# Substitutions in a minibinder against a DUF1579 domain-containing protein

Target, a DUF1579 domain-containing protein: MEPDKSNECPLHGAGVSAQSMVGRRLAEVVGSWHMYGSAAPAGPLDVWLIDDRGAAIHLTTGSDWCLIIEASKPHAGYDMGDSGRVTVGTIGEETPFADHIGEDVLEVREEYALNTGRVALELAFPTGRVRCESWAGDLRLTSV

Starting binder: RNVNVSVELDDGETYEVKKYVEDGILRVRIYDSDRKLVLVFEFDLDTKTLVPTPYSFPDPLEKKYDFELDDDGTLSVRKKQ

All structures and changes in binding described here are computed predictions, not laboratory measurements.

## Mutant 1

Is changing the binder's proline 60 to isoleucine predicted to hurt binding?

No, it is predicted to help. Pro60, in the binder's first helix, has no steady target contact, whereas Ile60 rests against target Asp82. Elsewhere, binder Lys18 gains contact with target Gly62, and binder Tyr55 meets target Ala40 and hydrogen-bonds to its backbone. The larger side chain may help seat the whole binder. This mutant becomes the running best.

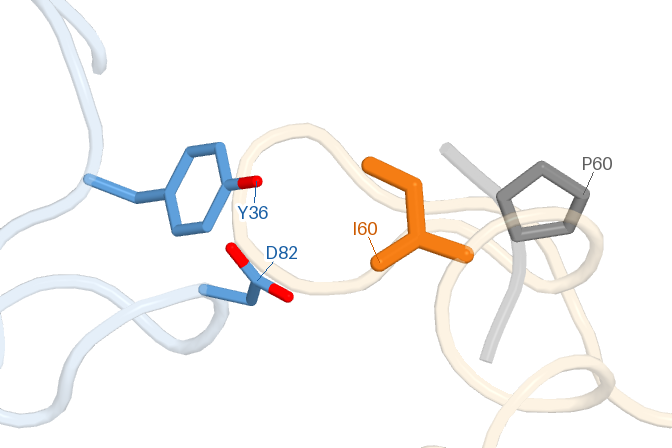
Proline 60 to isoleucine with target Tyr36 and Asp82, showing the old side chain in gray, the new in orange and target residues in blue. These views use one predicted model apiece and draw its polar contacts as dashes; the text goes by what most predictions agree on, which may be fewer bonds.

## Mutant 2

Does changing arginine 29 to aspartate, leucine 37 to methionine and proline 54 to valine make the binder a weaker or stronger partner?

Far weaker, by prediction, and it can no longer be placed reliably on the target. In the running best, Arg29 on the third strand touches target Leu45, hydrogen-bonds to the target's Gly137 backbone and forms a salt bridge with target Asp138, which aspartate would probably repel. In the binder's loops, Leu37 nestles among target His34, Tyr78, Met80 and Val86, while Pro54 only grazes target Tyr36 and Ala39. The effects cannot be separated here, and none of the substitutions is kept.

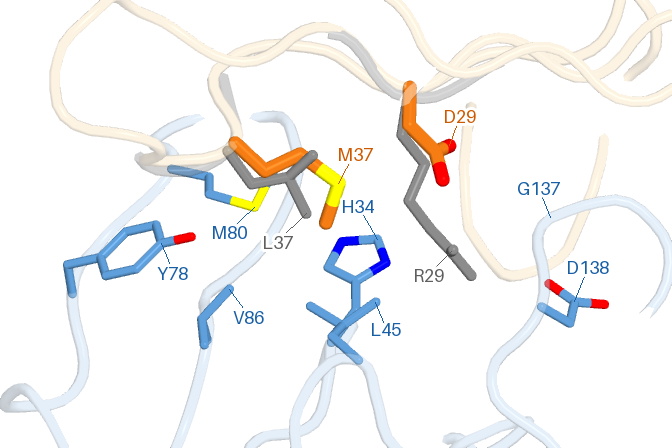
Leucine 37 to methionine and arginine 29 to aspartate, with target His34, Leu45, Tyr78, Met80 and Asp138.

## Mutant 3

Does changing leucine 37 to alanine let the binder hold on more tightly?

Seemingly not; its predicted grip loosens sharply, and no dependable binding position emerges. Leu37 fills a largely nonpolar target pocket, and its backbone hydrogen-bonds to target Tyr78. Alanine's methyl group is probably too small for that space. Since nothing else changes, this points to Leu37 as an anchor, and it stays.

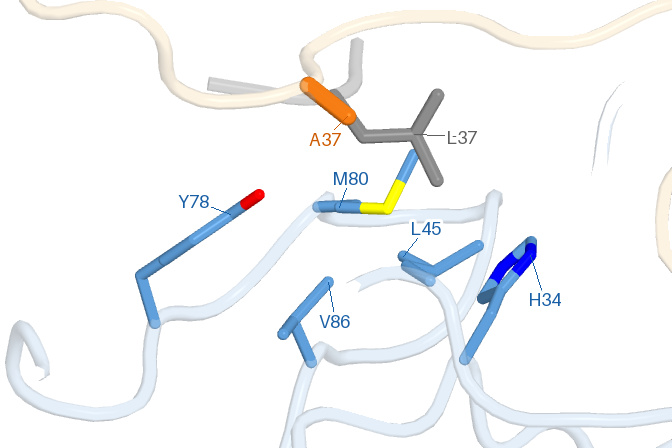
Leucine 37 to alanine, with target His34, Leu45, Tyr78, Met80 and Val86.

## Mutant 4

Does changing the binder's glutamate 16 to aspartate, tyrosine 31 to phenylalanine and arginine 35 to tyrosine damage binding?

It does; modelled binding suffers badly. Loop residue Arg35 forms a salt bridge with target Glu70, but uncharged Tyr35 merely brushes target Tyr78. On the second strand, Asp16 hydrogen-bonds to target Ser63, where Glu16 reaches target His12. Phe31 loses a faint contact with target Leu45, and binder Arg27 loses its hydrogen bond to the target's Ala136 backbone. The broken charge pair is one plausible cause. The running best is unchanged.

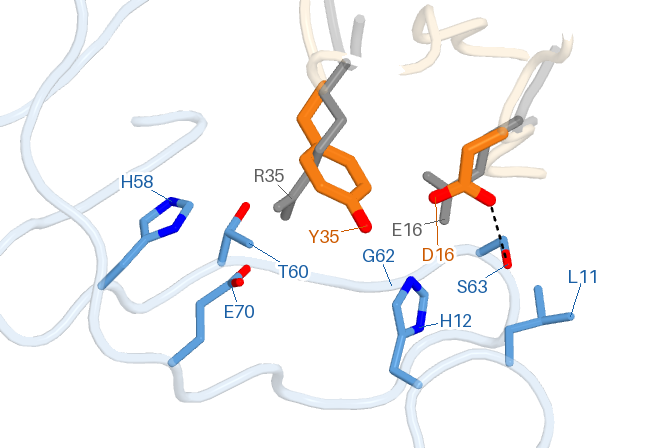
Arginine 35 to tyrosine and glutamate 16 to aspartate, with target His12, Ser63 and Glu70.

## Mutant 5

Does changing the binder's aspartate 11 to glutamate, tyrosine 55 to glutamine and phenylalanine 57 to valine hurt binding?

No, predicted binding improves. All three sit in loops. Gln55 gives up tyrosine's packing against target Ala39, Ala40 and Pro41, but keeps the hydrogen bond to the Ala40 backbone, still touches target Tyr36 and newly reaches target His34. Val57 meets target Tyr36 as Phe57 does, and neither residue at position 11 makes steady contact. Flexible, polar glutamine may fit this surface better, though its effect is not isolated. All three substitutions carry forward.

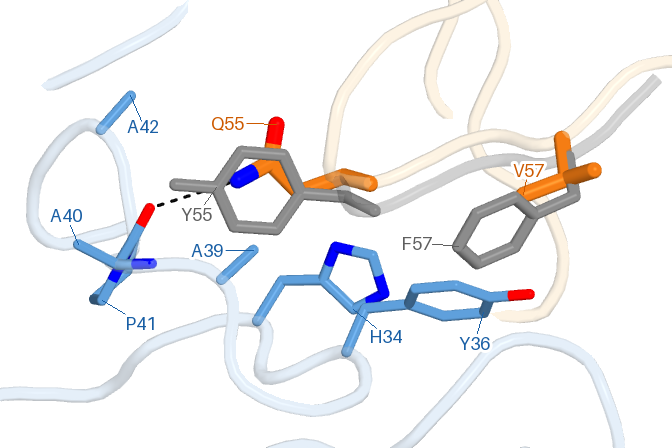
Tyrosine 55 to glutamine and phenylalanine 57 to valine, with target His34, Tyr36, Ala39, Ala40 and Pro41.

## Mutant 6

Is the binder a weaker or stronger partner after changing glutamate 16 to histidine, tyrosine 20 to methionine and valine 57 to tryptophan?

Weaker, the prediction suggests. On the second strand, Tyr20 lies against target Trp65 and Ala136, while Met20 keeps only Trp65, and His16 lacks glutamate's hydrogen bond to target His12. Trp57 still meets target Tyr36, but binder Gln55 no longer does. These losses may add up, and the mutant is dropped.

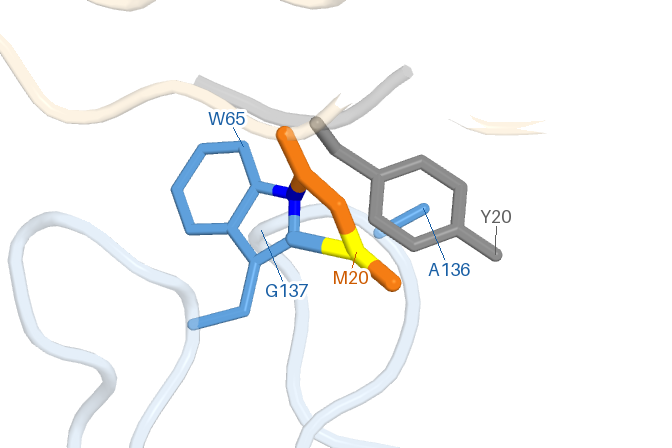
Tyrosine 20 to methionine, with target Trp65, Ala136 and Gly137.

## Mutant 7

Does changing lysine 19 to proline, arginine 27 to tyrosine and tyrosine 31 to phenylalanine tighten the binder's hold?

Seemingly not; the computed hold is much looser. Arg27, on the third strand, pairs with target Asp138 and hydrogen-bonds to the target's Ala136 backbone, whereas Tyr27 finds no lasting contact. Phe31 again loses its light touch on target Leu45. Pro19 retains a backbone hydrogen bond to target Trp65, although proline generally suits strands poorly. Binder Glu16 and Lys18 gain hydrogen bonds to target Ser63 and Thr61, respectively, apparently without offsetting the losses. The running best stands.

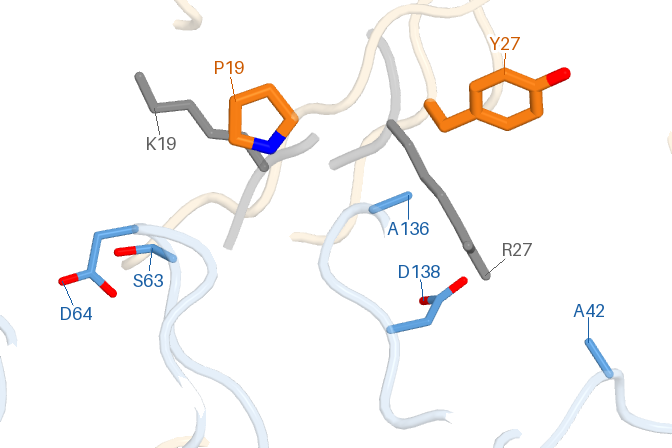
Lysine 19 to proline and arginine 27 to tyrosine, with target Ser63, Asp64, Ala136 and Asp138.

## Mutant 8

Is binding damaged by changing the binder's lysine 19 to glutamine, tyrosine 20 to phenylalanine and leucine 37 to alanine?

It is; predicted binding suffers greatly, and the new contacts are too uncertain to describe. In the running best, Lys19 and Tyr20 both engage target Trp65, and Leu37 fills its pocket. Alanine at position 37 causes a large predicted loss by itself in mutant 3, so this result says little about the other substitutions. None is kept.

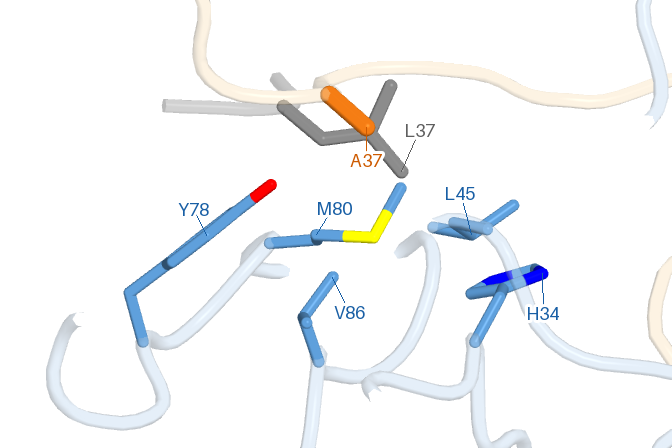
Leucine 37 to alanine, with target His34, Leu45, Tyr78, Met80 and Val86.

## Mutant 9

Does changing the binder's lysine 19 to arginine, leucine 37 to isoleucine and leucine 39 to methionine hurt binding?

Yes, the predicted harm is large. Ile37 keeps the backbone hydrogen bond to target Tyr78 and touches target Leu45 and Met80, but no longer packs against target His34, Tyr78 or Val86. Branching closer to the backbone may fit this pocket poorly. Arg19 trades a backbone hydrogen bond to target Trp65 for a salt bridge with target Asp64. Met39, on the fourth strand, loses marginal contacts with target Met80 and Ser83, and binder Gln55 loses its bond to target Ala40. The mutant is discarded.

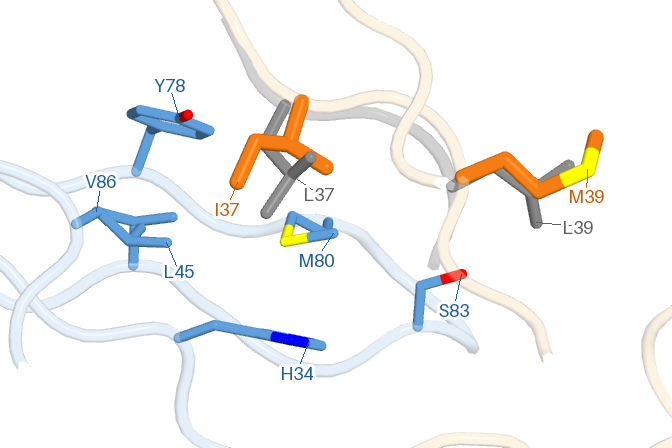
Leucine 37 to isoleucine and leucine 39 to methionine, with target His34, Leu45, Tyr78, Met80, Ser83 and Val86.

## Mutant 10

Does changing lysine 64 to leucine make the binder a weaker or stronger partner?

Weaker, as modelled. Lys64, in the first helix, forms a salt bridge with target Asp82. Leu64 still touches that residue but cannot balance its charge, which suggests that contact alone is not enough here. The running best keeps lysine.

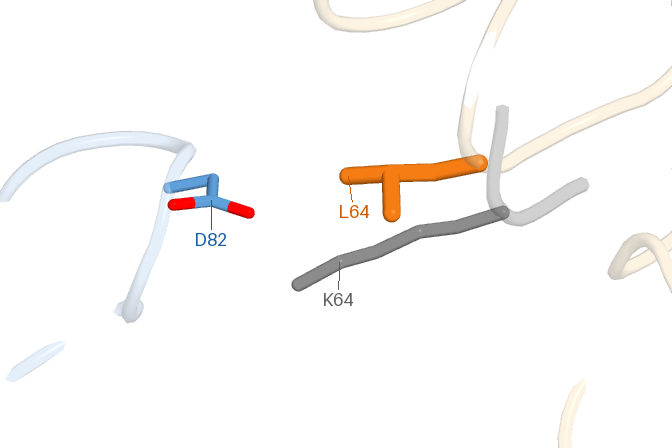
Lysine 64 to leucine, with target Asp82.

## Mutant 11

Does the binder hold on more tightly after changing arginine 29 to asparagine?

Seemingly not; its predicted grip loosens. Short, neutral Asn29 scarcely reaches target Leu45 and loses arginine's bonds to target Gly137 and Asp138. A new hydrogen bond from binder Lys18 to target Thr61 does not compensate. Length and positive charge probably both matter, and Arg29 stays.

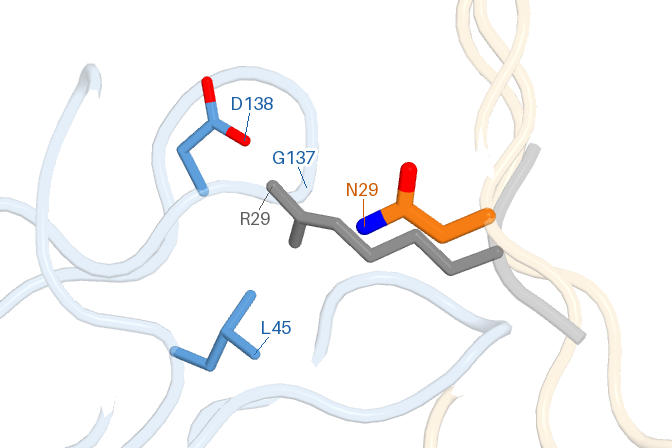
Arginine 29 to asparagine, with target Leu45, Gly137 and Asp138.

## Mutant 12

Does changing the binder's valine 21 to threonine, arginine 27 to lysine and leucine 37 to tryptophan damage binding?

It does; computed binding falls steeply. Trp37 contacts target His34, Leu45 and Met80 and keeps its backbone hydrogen bond, but loses leucine's packing against target Tyr78 and Val86. Its bulk may shift the binder, since Arg29, Val40 and Gln55 lose interactions with target Leu45, His34 and Ala40, respectively. Lys27, though positive, lacks arginine's bonds to target Asp138 and Ala136. Position 21 skims target Trp65 either way. Nothing carries forward.

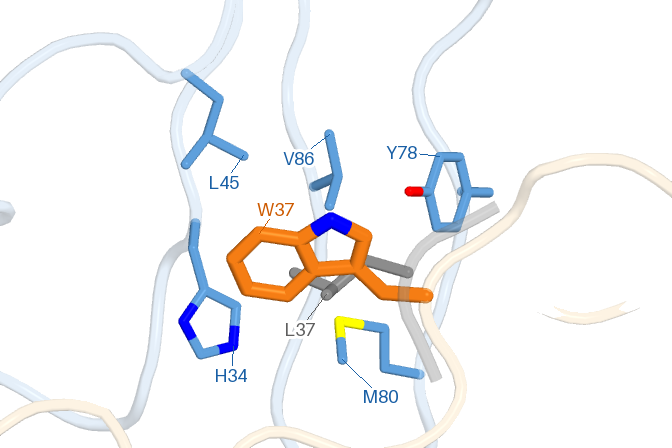
Leucine 37 to tryptophan, with target His34, Leu45, Tyr78, Met80 and Val86.

## Mutant 13

Does changing the binder's aspartate 10 to lysine, lysine 36 to histidine and valine 57 to asparagine hurt binding?

No, it is expected to help. Among these loop positions, 10 has no steady contact before or after, and His36 lies against target Tyr78 as Lys36 does. Asn57 only grazes target Tyr36, and binder Gln55 stops packing against it. Histidine's ring may suit the aromatic Tyr78, but the contacts do not explain the gain. This mutant becomes the running best.

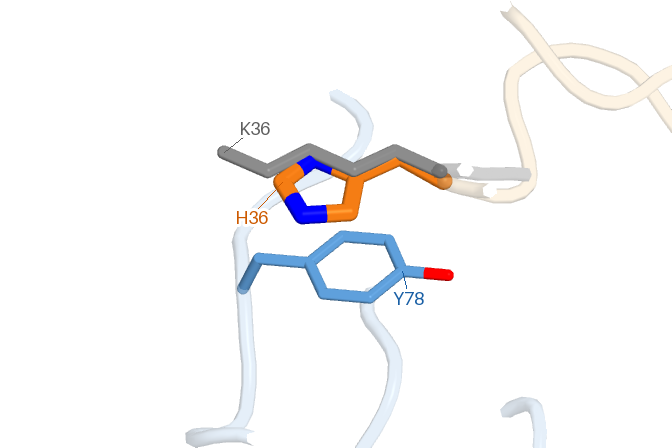
Lysine 36 to histidine, with target Tyr78.

## Mutant 14

Is the binder a weaker or stronger partner after changing asparagine 2 to arginine, valine 28 to alanine and lysine 63 to arginine?

Apparently neither; predicted binding is about the same. None of the original residues contacts the target steadily, nor does Ala28. Arg2, in a loop, comes near the similarly charged target Lys5, and Arg63, in the first helix, just reaches target Asp82. These changes seem peripheral, and the running best is unchanged.

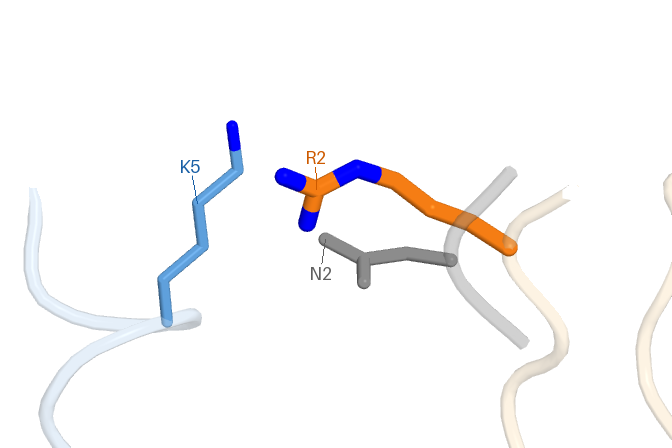
Asparagine 2 to arginine, with target Lys5.

## Mutant 15

Does changing arginine 27 to isoleucine, arginine 35 to leucine and valine 38 to asparagine tighten the binder's grip?

Seemingly not; the modelled grip is far looser, with no trustworthy placement. In the current running best, Arg27 only brushes target Ala136 and Asp138, and Val38 lightly touches target Met80 and Ser83. Arg35 still pairs with target Glu70, which leucine cannot do, making that loss a plausible contributor. The mutant is set aside.

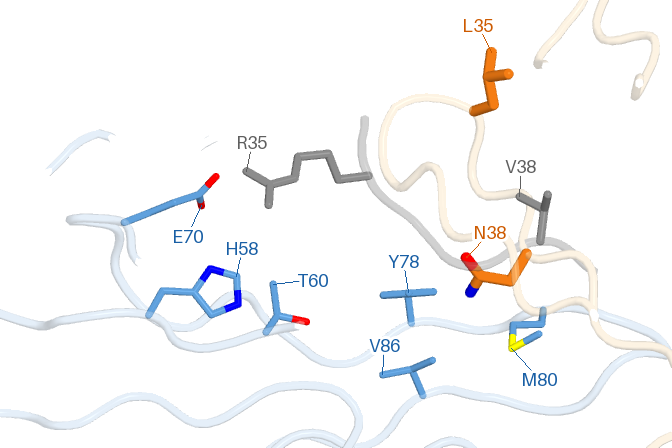
Valine 38 to asparagine and arginine 35 to leucine, overlaid on the earlier design's pose, with target Glu70, Tyr78, Met80 and Val86.

## Mutant 16

Is binding damaged by changing the binder's lysine 19 to arginine, arginine 29 to alanine and arginine 35 to methionine?

It is; predicted binding suffers heavily, and the binder's position becomes uncertain. Lys19 by now only skims target Ser63, but Arg29 and Arg35 form salt bridges with target Asp138 and Glu70. Their neutral replacements cannot, which probably explains much of the loss. The running best stands.

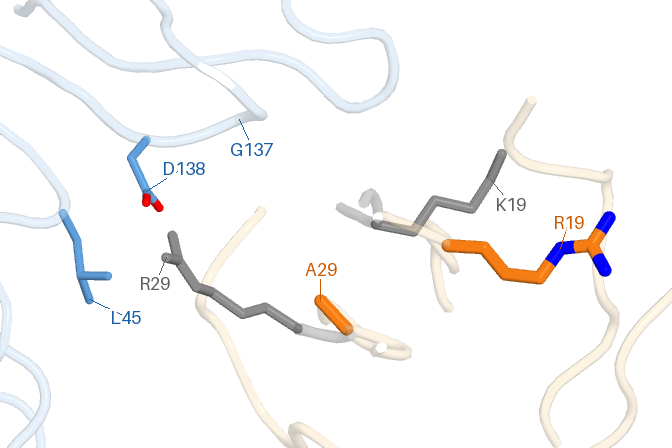
Arginine 29 to alanine and lysine 19 to arginine, overlaid on the earlier design's pose, with target Leu45, Gly137 and Asp138.

## What this target wants

The overall best is mutant 13, which has a confidently modelled interface and is predicted to bind far better than the start. It differs by Lys10, Glu11, His36, Gln55, Asn57 and Ile60.

Final binder: RNVNVSVELKEGETYEVKKYVEDGILRVRIYDSDRHLVLVFEFDLDTKTLVPTPQSNPDILEKKYDFELDDDGTLSVRKKQ

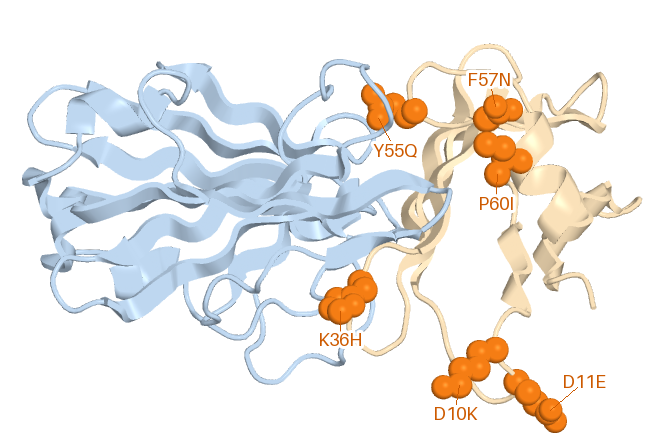
The final complex, with the target in pale blue, the binder in pale orange and side chains that differ from the start as orange spheres.

The predictions favor leucine at binder position 37, fitted among target His34, Tyr78, Met80 and Val86. They also favor positive side chains facing the target's acids: Arg29 at Asp138, Lys64 at Asp82 and, on evidence from combined substitutions only, Arg35 at Glu70. Isoleucine is preferred to proline at position 60.

Less directly tested support comes from binder Tyr20 against target Trp65 and Ala136, His36 against target Tyr78, Val40 against target His34, and the hydrogen-bond donors Lys18 and Gln55 at the target's Thr61 and Ala40 backbones.

The predictions argue against neutralizing or reversing the charges at positions 29, 35 and 64, and against shrinking Leu37. Even its hydrophobic alternatives look risky, as every mutant carrying methionine, isoleucine or tryptophan there fares far worse, though always alongside other substitutions.